# Redesigning a minibinder, side chain by side chain

Our target is a TnsA endonuclease N-terminal domain-containing protein from Vibrio.

Target sequence: MGKRVTVESFLECAACYHFDFESSIVRFCSQPIRFSYCLNGKTHTYVPDFLVQFYTGVFKLYEVKSDMESSKEEFQCGWKAKVQGAFELGLELELAKEEEILDEVILSFCIDMLQEMT

Starting binder: HYNPLKNSRIRELLNILTKKLIGMSAKDIKKFGERIVKKAKSYRKKLGDMVGIEPTKVAILLFTRALNKQKDPKKRKAIANSITAFKKLLAEIQ

Co-folded model of the target and the binder:
């Protein structure tokens, strides 16, 4: 059996590529912290995919998710609880959706093509 | 199913690129096409096949738009040769 890769693993790689090239971002790291959140009376733990530092001084936590997985009701319910858990730590948690990640990759490629013309 | 044309900034950049490509000499079109094949390969290597094919698809879209608007036979041939190279690159993933 060869390597198994998920859609999210490819999207996480693409997000890293974008973060490396994005001028508004100072630095980022993967799996930055573990925190607890409450869902339906139960305590769960969660590790976001990334922490990103912006030149504005803002820090944001990111979860990368395919458009298919992010549309599921089960995910959306858990997502609200995760966002609340991050808020209680004073942190903003955002969803990095597949379409947005791919748009950033294509924007970078278009800029590269424009540069190659000169 | 990803569609880059939903994004207005991508549409704007593609319009600019199309106008510039149409105005290039056949020699410069050939050189540009070769450079973009290399760039598309770099994106595929860094991002893997699933995500990394999207730049190649966009290159095909750009050159096809330019081909449809170009009248000069030499420039048309240079554009068509580049499209063939991008399609070959895309087929290698499948």
């Amino acid at each position: 059996m060869g390597k198994r890769v998920t859609v999210e693993s490819f999207l996480e790689c693409a997000a890293c590529y974008h973060f490396d090239f994005e001028s508004s971002i100072v630095r980022f790291c993967s799996q930055p912290i573990r925190f607890s959140y409450c869902l339906n009376g139960k305590t769960h733990t969660y590790v976001p995919d990334f922490l990103v530092q912006f030149y504005t001084g803002v820090f944001k936590l990111y979860e990368v998710k395919s458009d298919m997985e992010s549309s599921k009701e089960e995910f959306q319910c858990g997502w609200k609880a995760k966002v609340q858990g991050a808020f209680e730590l004073g942190l903003e948690l955002e969803l990095a959706k597949e379409e947005e990640i791919l748009d950033e990759v294509i924007l970078s490629f278009c800029i590269d093509m424009l540069q190659e013309m000169t | 199913h990803y569609n880059p044309l939903k994004n207005s900034r991508i549409r704007e950049l593609l319009n600019i690129l199309t106008k510039k490509l149409i105005g290039m000499s056949a020699k410069d079109i050939k050189k540009f096409g070769e450079r973009i094949v290399k760039k598309a390969k770099s994106y595929r290597k860094k991002l893997g096949d699933m995500v990394g094919i999207e730049p190649t698809k966009v290159a095909i879209l750009l050159f096809t738009r330019a081909l449809n608007k170009q009248k000069d036979p030499k420039k048309r041939k240079a554009i068509a040769n580049s499209i063939t190279a991008f399609k070959k690159l895309l087929a290698e993933i499948q």

Every structure and every effect on binding that follows is computed, and none is measured.

## Step 1

We begin by changing the binder's Tyr2 to Ala and Met50 to Leu. Tyr2, in a loop, lies against target Glu99, Leu102, Asp103 and Ile106, hydrogen bonding to the middle two. Met50, in helix 3, touches target Val7 and Phe10.

As far as predicted binding goes, the pair is neutral, so the starting design remains the running best. Leu50 preserves methionine's contacts, while Ala2 loses tyrosine's. The contacts don't explain why that loss is tolerated.

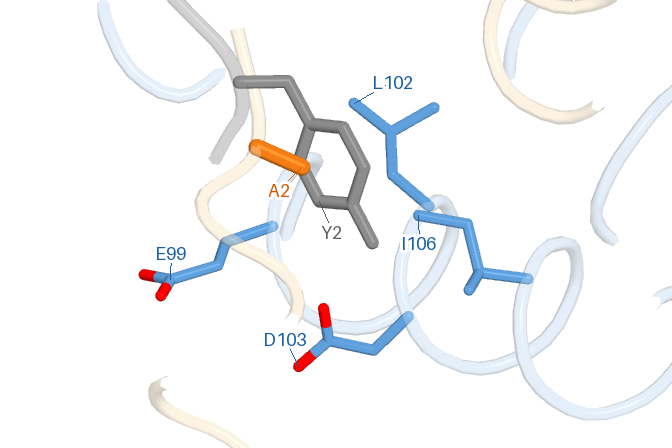
Tyr2 to Ala, with the old side chain gray, the new one orange, and target Glu99, Leu102, Asp103 and Ile106 blue. In every panel, a dashed line is a polar contact in that particular model; some don't hold up in repeat predictions, and the text doesn't count them.

## Step 2

Now take Tyr2 to Phe, Ile10 to Val and Tyr43 to His. Ile10, in helix 1, meets target Asp103, Ile106 and Leu107. Tyr43, in helix 2, touches target Tyr17, Val105, Ser108 and Phe109, and its hydrogen bond partners include target Tyr17 and Asp112.

The modelled interface is far less stable, and we discard the variant. It has no reliable pose to inspect, though trimming polar and nonpolar contacts together may be too much.

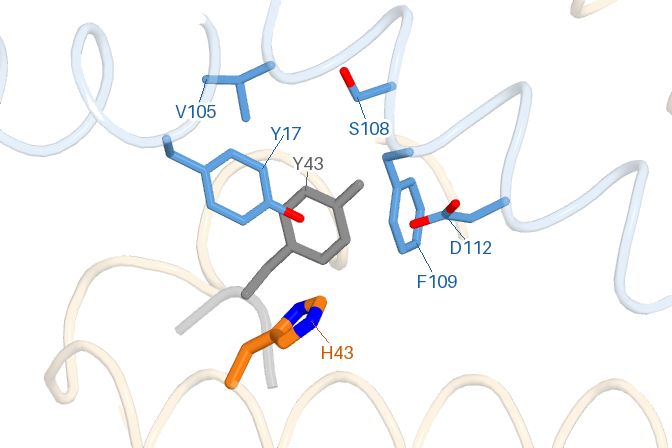
Tyr43 to His, laid onto the earlier pose, with target Tyr17, Phe109 and Asp112.

## Step 3

Next come Lys6 to Arg, Leu13 to Phe and Leu17 to Phe. Loop residue Lys6 grazes target Glu99. Both helix 1 leucines touch target Cys110, and Leu17 also reaches target Met113, Leu114 and Met117.

Predicted binding strength persists, and we adopt nothing. Arg6 forms a salt bridge with target Glu99, Phe13 adds target Leu107, and Phe17 keeps leucine's partners. Binder Leu14 and Met24 lose contacts, perhaps cancelling the gains.

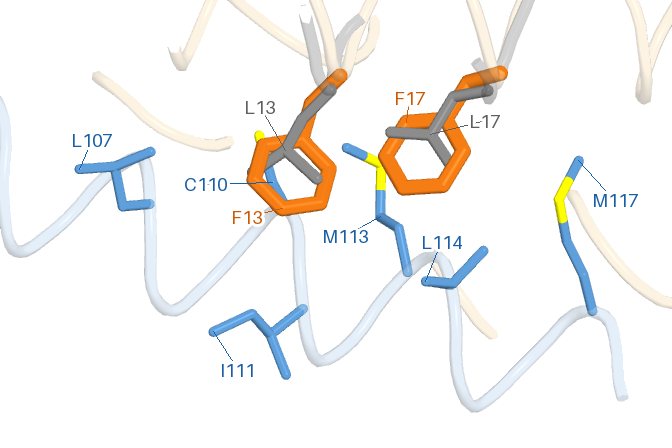
Leu13 to Phe and Leu17 to Phe, with target Leu107, Cys110, Met113, Leu114 and Met117.

## Step 4

Staying in helix 1, consider Ile10 to Leu and Ile16 to Ser. Ile10 sits against target Asp103, Ile106 and Leu107, while Ile16 only brushes target Leu114.

The variant is expected to keep the affinity of the running best, which stands. Leu10 holds the same partners, and Ser16 has none but probably had little to lose.

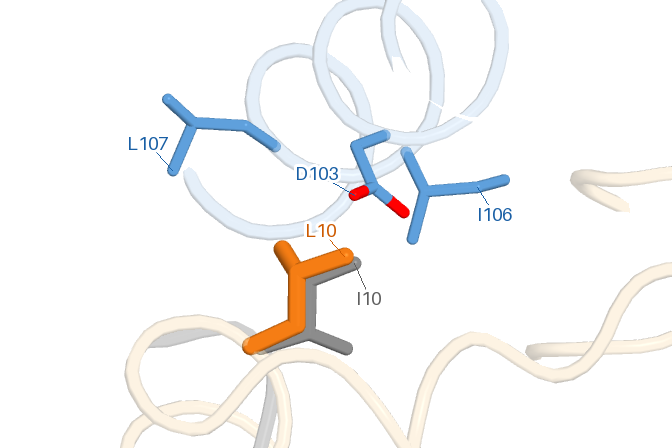
Ile10 to Leu, with target Asp103, Ile106 and Leu107.

## Step 5

In helix 2 we have Phe32 to Leu and Tyr43 to Phe. Phe32 covers target Met113, Glu116 and Met117, and Tyr43 makes the hydrogen bonds we met earlier.

Applied to this binder, the pair is predicted to be neutral, and we leave it. Leu32 retains only target Met117, and Phe43 only target Tyr17. The hydrogen bonds look dispensable, although a new salt bridge from binder Lys39 to target Asp112 may compensate.

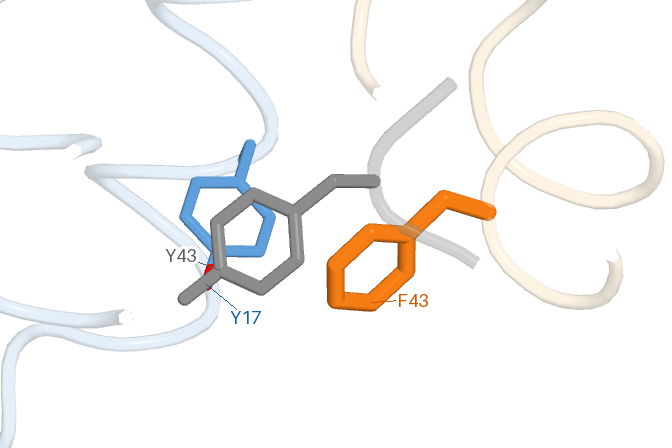
Tyr43 to Phe beside target Tyr17, with the old binder laid onto the new pose.

## Step 6

Here are Leu14 to Ala, Leu17 to Phe and Ala40 to Met. Both leucines touch target Cys110, and Ala40, in helix 2, touches target Phe109.

For binding the target, the computed effect is neutral, so the running best stays. Ala14 and Phe17 let go of Cys110, while Met40 remains on Phe109. New helix 1 contacts with target Leu114 and Met117 may balance the losses.

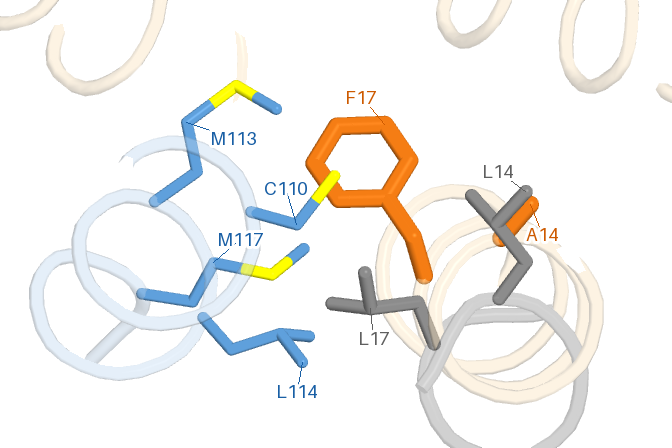
Leu14 to Ala and Leu17 to Phe, with target Cys110, Met113, Leu114 and Met117.

## Step 7

What about Leu21 to Val and Arg35 to Glu? Leu21, in helix 1, skims target Met117. Arg35, in helix 2, hydrogen bonds to the backbone of target Glu116.

The modelled interface is plausibly as stable as before, and neither mutation is kept. Val21 still skims Met117. Glu35 puts a negative charge beside Glu116, a repulsion that surrounding water may soften.

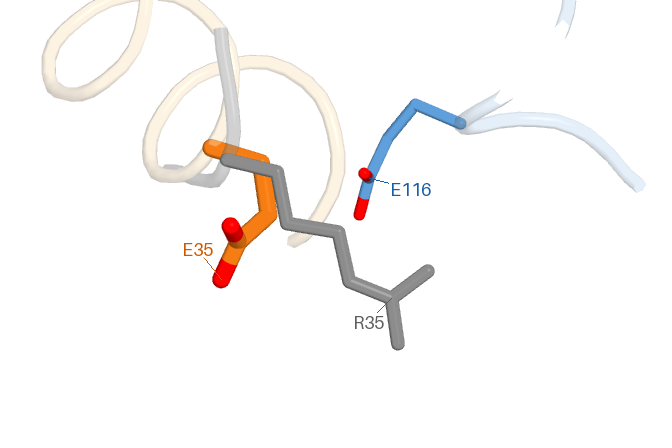
Arg35 to Glu, with target Glu116.

## Step 8

Now Leu17 to Met comes alone, facing target Cys110, Met113, Leu114 and Met117.

Computed binding strength holds level, and we keep leucine. Met17 reaches the same partners, though a few contacts elsewhere drop away. This greasy patch seems unfussy about side chain shape.

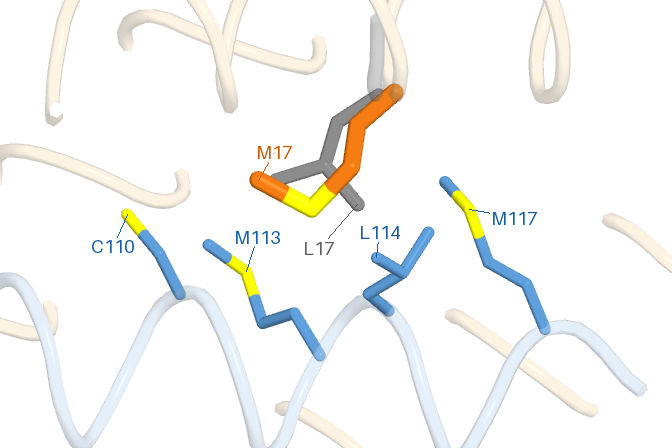
Leu17 to Met, with target Cys110, Met113, Leu114 and Met117.

## Step 9

We combine Phe32 to Gly, Arg35 to Tyr and Leu62 to Met. Phe32 and Arg35 share target Glu116, while Phe32 and helix 3's Leu62 share target Met113.

This variant is predicted to match the affinity of the running best and doesn't replace it. Gly32 loses contact, Tyr35 rests on Glu116, and Met62 stays on Met113. As in step 5, the ring at position 32 appears optional.

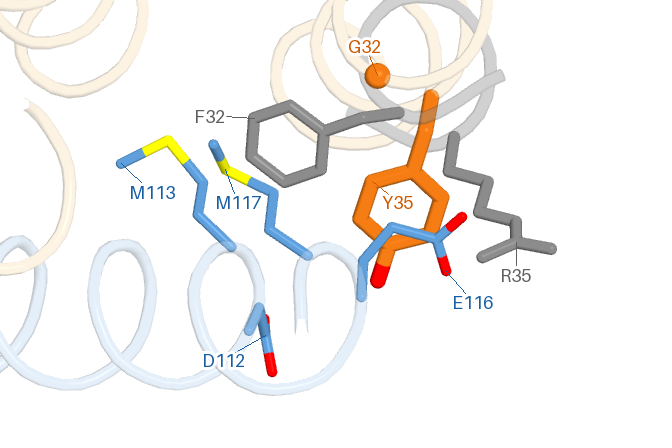
Phe32 to Gly and Arg35 to Tyr, with target Asp112, Met113, Glu116 and Met117.

## Step 10

Ala59 to Val enlarges a helix 3 residue that touches target Phe109.

The mutation is predicted to be neutral for binding, so alanine stays. Val59 additionally reaches target Met113, apparently too small an addition to matter.

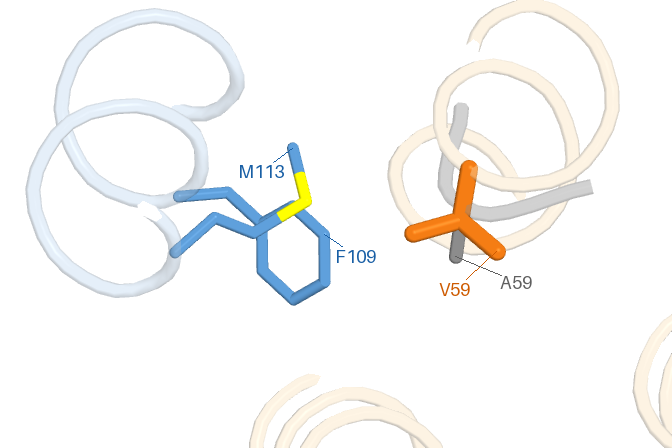
Ala59 to Val, with target Phe109 and Met113.

## Step 11

Next come Leu13 to Gln, Lys31 to Glu and Tyr43 to Ile. Leu13 touches target Cys110, helix 2's Lys31 has no lasting target contact, and Tyr43 spans target Tyr17 and Phe109.

As far as predicted binding goes, the trio is beneficial, and it becomes the running best. Gln13 keeps Cys110, and Glu31 stays off the interface. Ile43 touches both target rings without hydrogen bonds, while binder Arg35 gains a salt bridge to target Glu116. A compact nonpolar side chain may suit those rings, but we can't credit any one mutation.

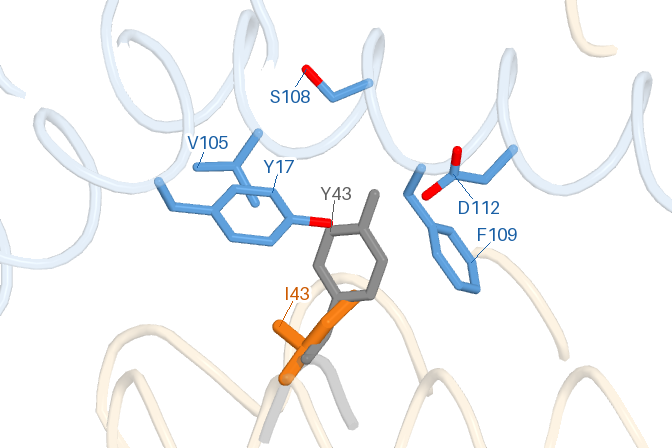
Tyr43 to Ile, with target Tyr17, Val105, Ser108, Phe109 and Asp112.

## Step 12

On that background, take Arg9 to Asp, Leu17 to Phe and Lys46 to Leu. Arg9, in helix 1, now forms a salt bridge with target Glu104 and touches target Leu107. Leu17 occupies its usual patch, and helix 2's Lys46 grazes target Cys13.

The predicted interface is far less stable, so we drop these mutations. No dependable pose emerges. Since Phe17 was tolerated earlier, I suspect the charge reversal beside Glu104, though it isn't tested alone.

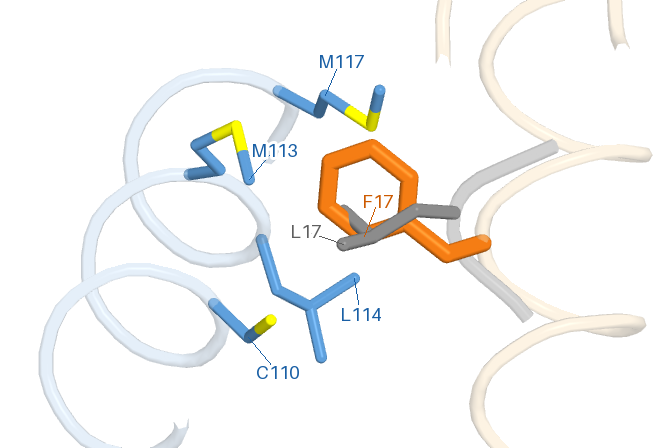
Leu17 to Phe, laid onto the earlier pose, with target Cys110, Met113, Leu114 and Met117.

## Step 13

This time Leu17 to Phe accompanies Phe32 to Met and Val51 to Asn. Leu17 and Phe32 share target Met113 and Met117, while Val51, in helix 3, touches target Phe10 and Leu102.

Predicted binding strength shrinks sharply, and the running best stands. The binder can't be placed with confidence. Putting polar asparagine against nonpolar partners is a plausible cause, but the other mutations may contribute.

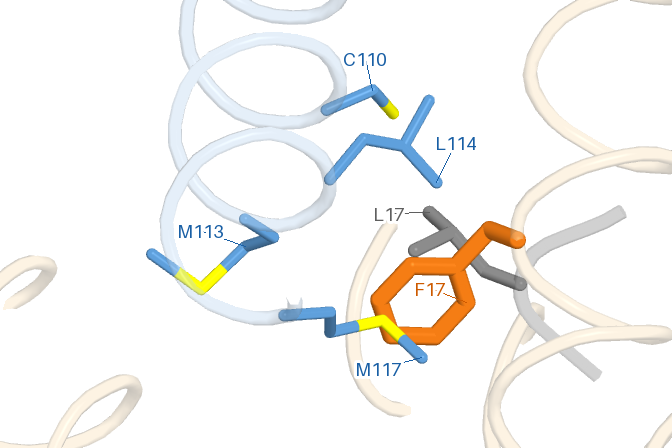
Leu17 to Phe, with target Cys110, Met113, Leu114 and Met117.

## Step 14

Ala40 to Leu enlarges a helix 2 residue that, in the running best, no longer touches the target consistently.

The variant is expected to gain affinity, and we carry it forward. Leu40 reaches target Phe109, and binder Lys46 gains a salt bridge to target Asp20. Leucine probably fills a gap beside the ring. Methionine here brought no gain in step 6, but it came with other mutations and with binder Tyr43 still present.

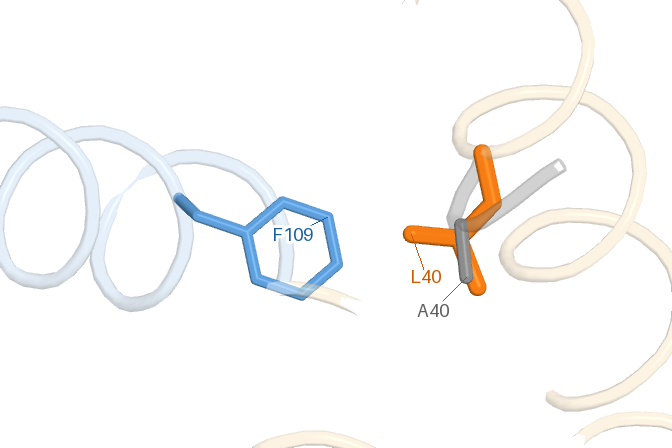
Ala40 to Leu, with target Phe109.

## Step 15

Consider Leu14 to Asp, Met50 to Ala and Pro55 to Gly. Leu14 touches target Cys110, Met50 touches target Phe10, and Pro55, in helix 3, lies on target Ile106 and Phe109.

Applied to this binder, the set is predicted to be highly detrimental to binding, and we reject it. Without a trustworthy pose, we can only infer that burying a charge, removing nonpolar surface or loosening helix 3 is costly.

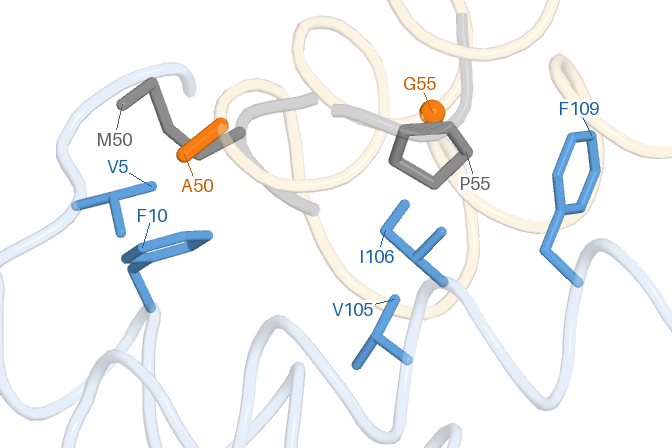
Met50 to Ala and Pro55 to Gly, laid onto the earlier pose, with target Phe10, Ile106 and Phe109.

## Step 16

Val58 to Tyr changes a helix 3 residue resting on target Ile106.

For binding the target, the computed effect is detrimental, so valine stays. Tyr58 adds target Cys110 and Met113, but binder Tyr2 loses Ile106, and binder Lys39 loses its packing against target Phe109 and Glu116. The bulky ring may push other parts of the interface out of place.

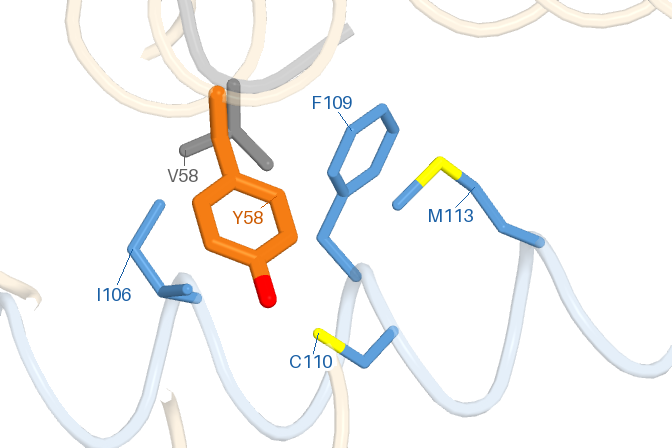
Val58 to Tyr, with target Ile106, Phe109, Cys110 and Met113.

## Step 17

Now take Leu47 to Asp, where helix 2 touches target Tyr17.

The modelled interface is plausibly as stable as before, and the running best is unchanged. Asp47 still touches Tyr17, despite sitting near the like charge of target Asp20. Perhaps this position is exposed enough to accommodate a charge.

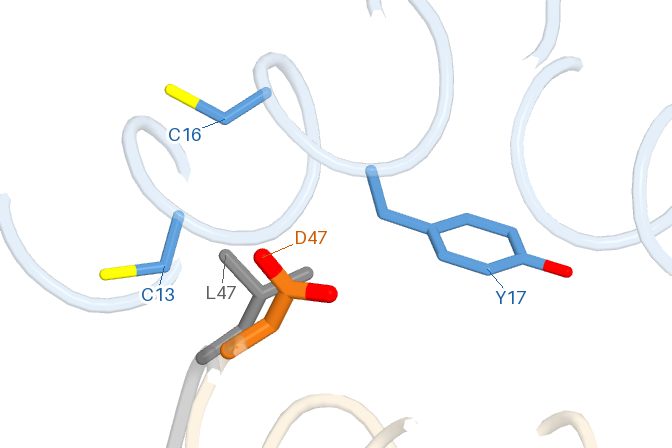
Leu47 to Asp, with target Cys13, Cys16 and Tyr17.

## Step 18

Here are Leu17 to Ala, Leu62 to Ile and Glu92 to Asp. Leu17 covers target Cys110, Met113, Leu114 and Met117, Leu62 touches Met113, and helix 4's Glu92 has no regular target partner.

Predicted binding strength persists, and we carry nothing forward. Ala17 hardly reaches the target, Ile62 keeps Met113, and Asp92 remains uninvolved. For all its contacts, binder Leu17 seems to bear little of the load.

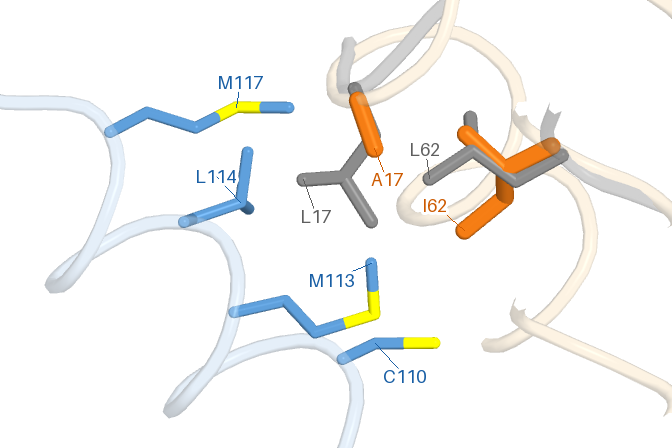
Leu17 to Ala and Leu62 to Ile, with target Cys110, Met113, Leu114 and Met117.

## Step 19

In helix 2 we have Ile36 to Gln and Leu47 to Tyr. Ile36 touches target Met113, and Leu47 touches target Tyr17.

The variant is expected to gain affinity and becomes the running best. Gln36 keeps Met113 and hydrogen bonds to target Glu116. Tyr47 lies against target Cys16, Tyr17 and Asp20, hydrogen bonding to the last. Each preserves packing while engaging an acidic residue, so either or both may explain the gain.

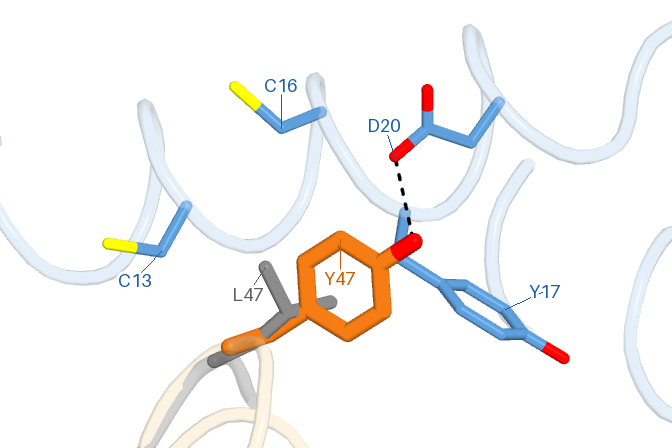
Leu47 to Tyr, with target Cys13, Cys16, Tyr17 and Asp20.

## What this target wants

That design is our overall best, predicted to bind far better than the start, with a confidently modelled interface. It carries Leu13 to Gln, Lys31 to Glu, Ile36 to Gln, Ala40 to Leu, Tyr43 to Ile and Leu47 to Tyr.

Final binder: HYNPLKNSRIREQLNILTKKLIGMSAKDIKEFGERQVKKLKSIRKKYGDMVGIEPTKVAILLFTRALNKQKDPKKRKAIANSITAFKKLLAEIQ

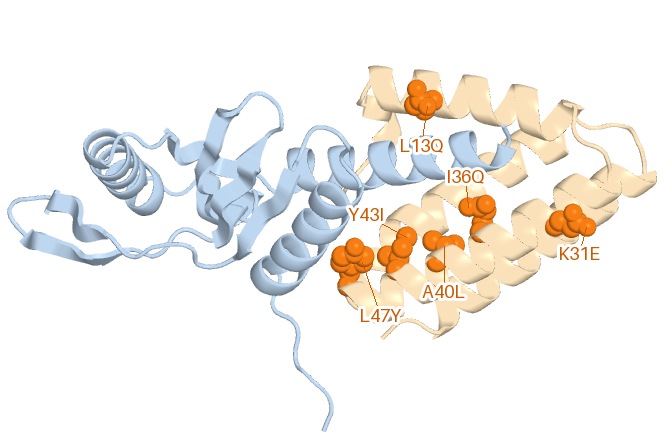
The final complex, with the target pale blue, the binder pale orange, and side chains that differ from the start as orange spheres.

So what do the predictions favor? First, they favor nonpolar cover for the target's helical face from Ile106 to Met117. Binder Ile10, Pro55 and Val58 meet target Ile106, while binder Leu40, Ile43 and Pro55 meet target Phe109. Leucine at 40 is the only gain traced to a single mutation. Nearby, nonpolar binder Met50 and Val51 cover target Phe10.

Second, they favor positive charges and hydrogen bond donors facing the target's acids. Binder Arg35, Gln36 and Lys39 engage target Glu116, and binder Lys46 and Tyr47 engage target Asp20. Not all are essential, since acids at 35 and 47 are tolerated. Binder positions 17 and 32 also accept much smaller side chains.

Finally, they argue against a bulky ring at binder position 58. More tentatively, because these mutations came in groups, they argue against acids at 9 or 14, a polar residue at 51, glycine at 55, and altering 2, 10 and 43 together. Throughout, how well a side chain fits its neighbours appears to matter more than how many residues it touches.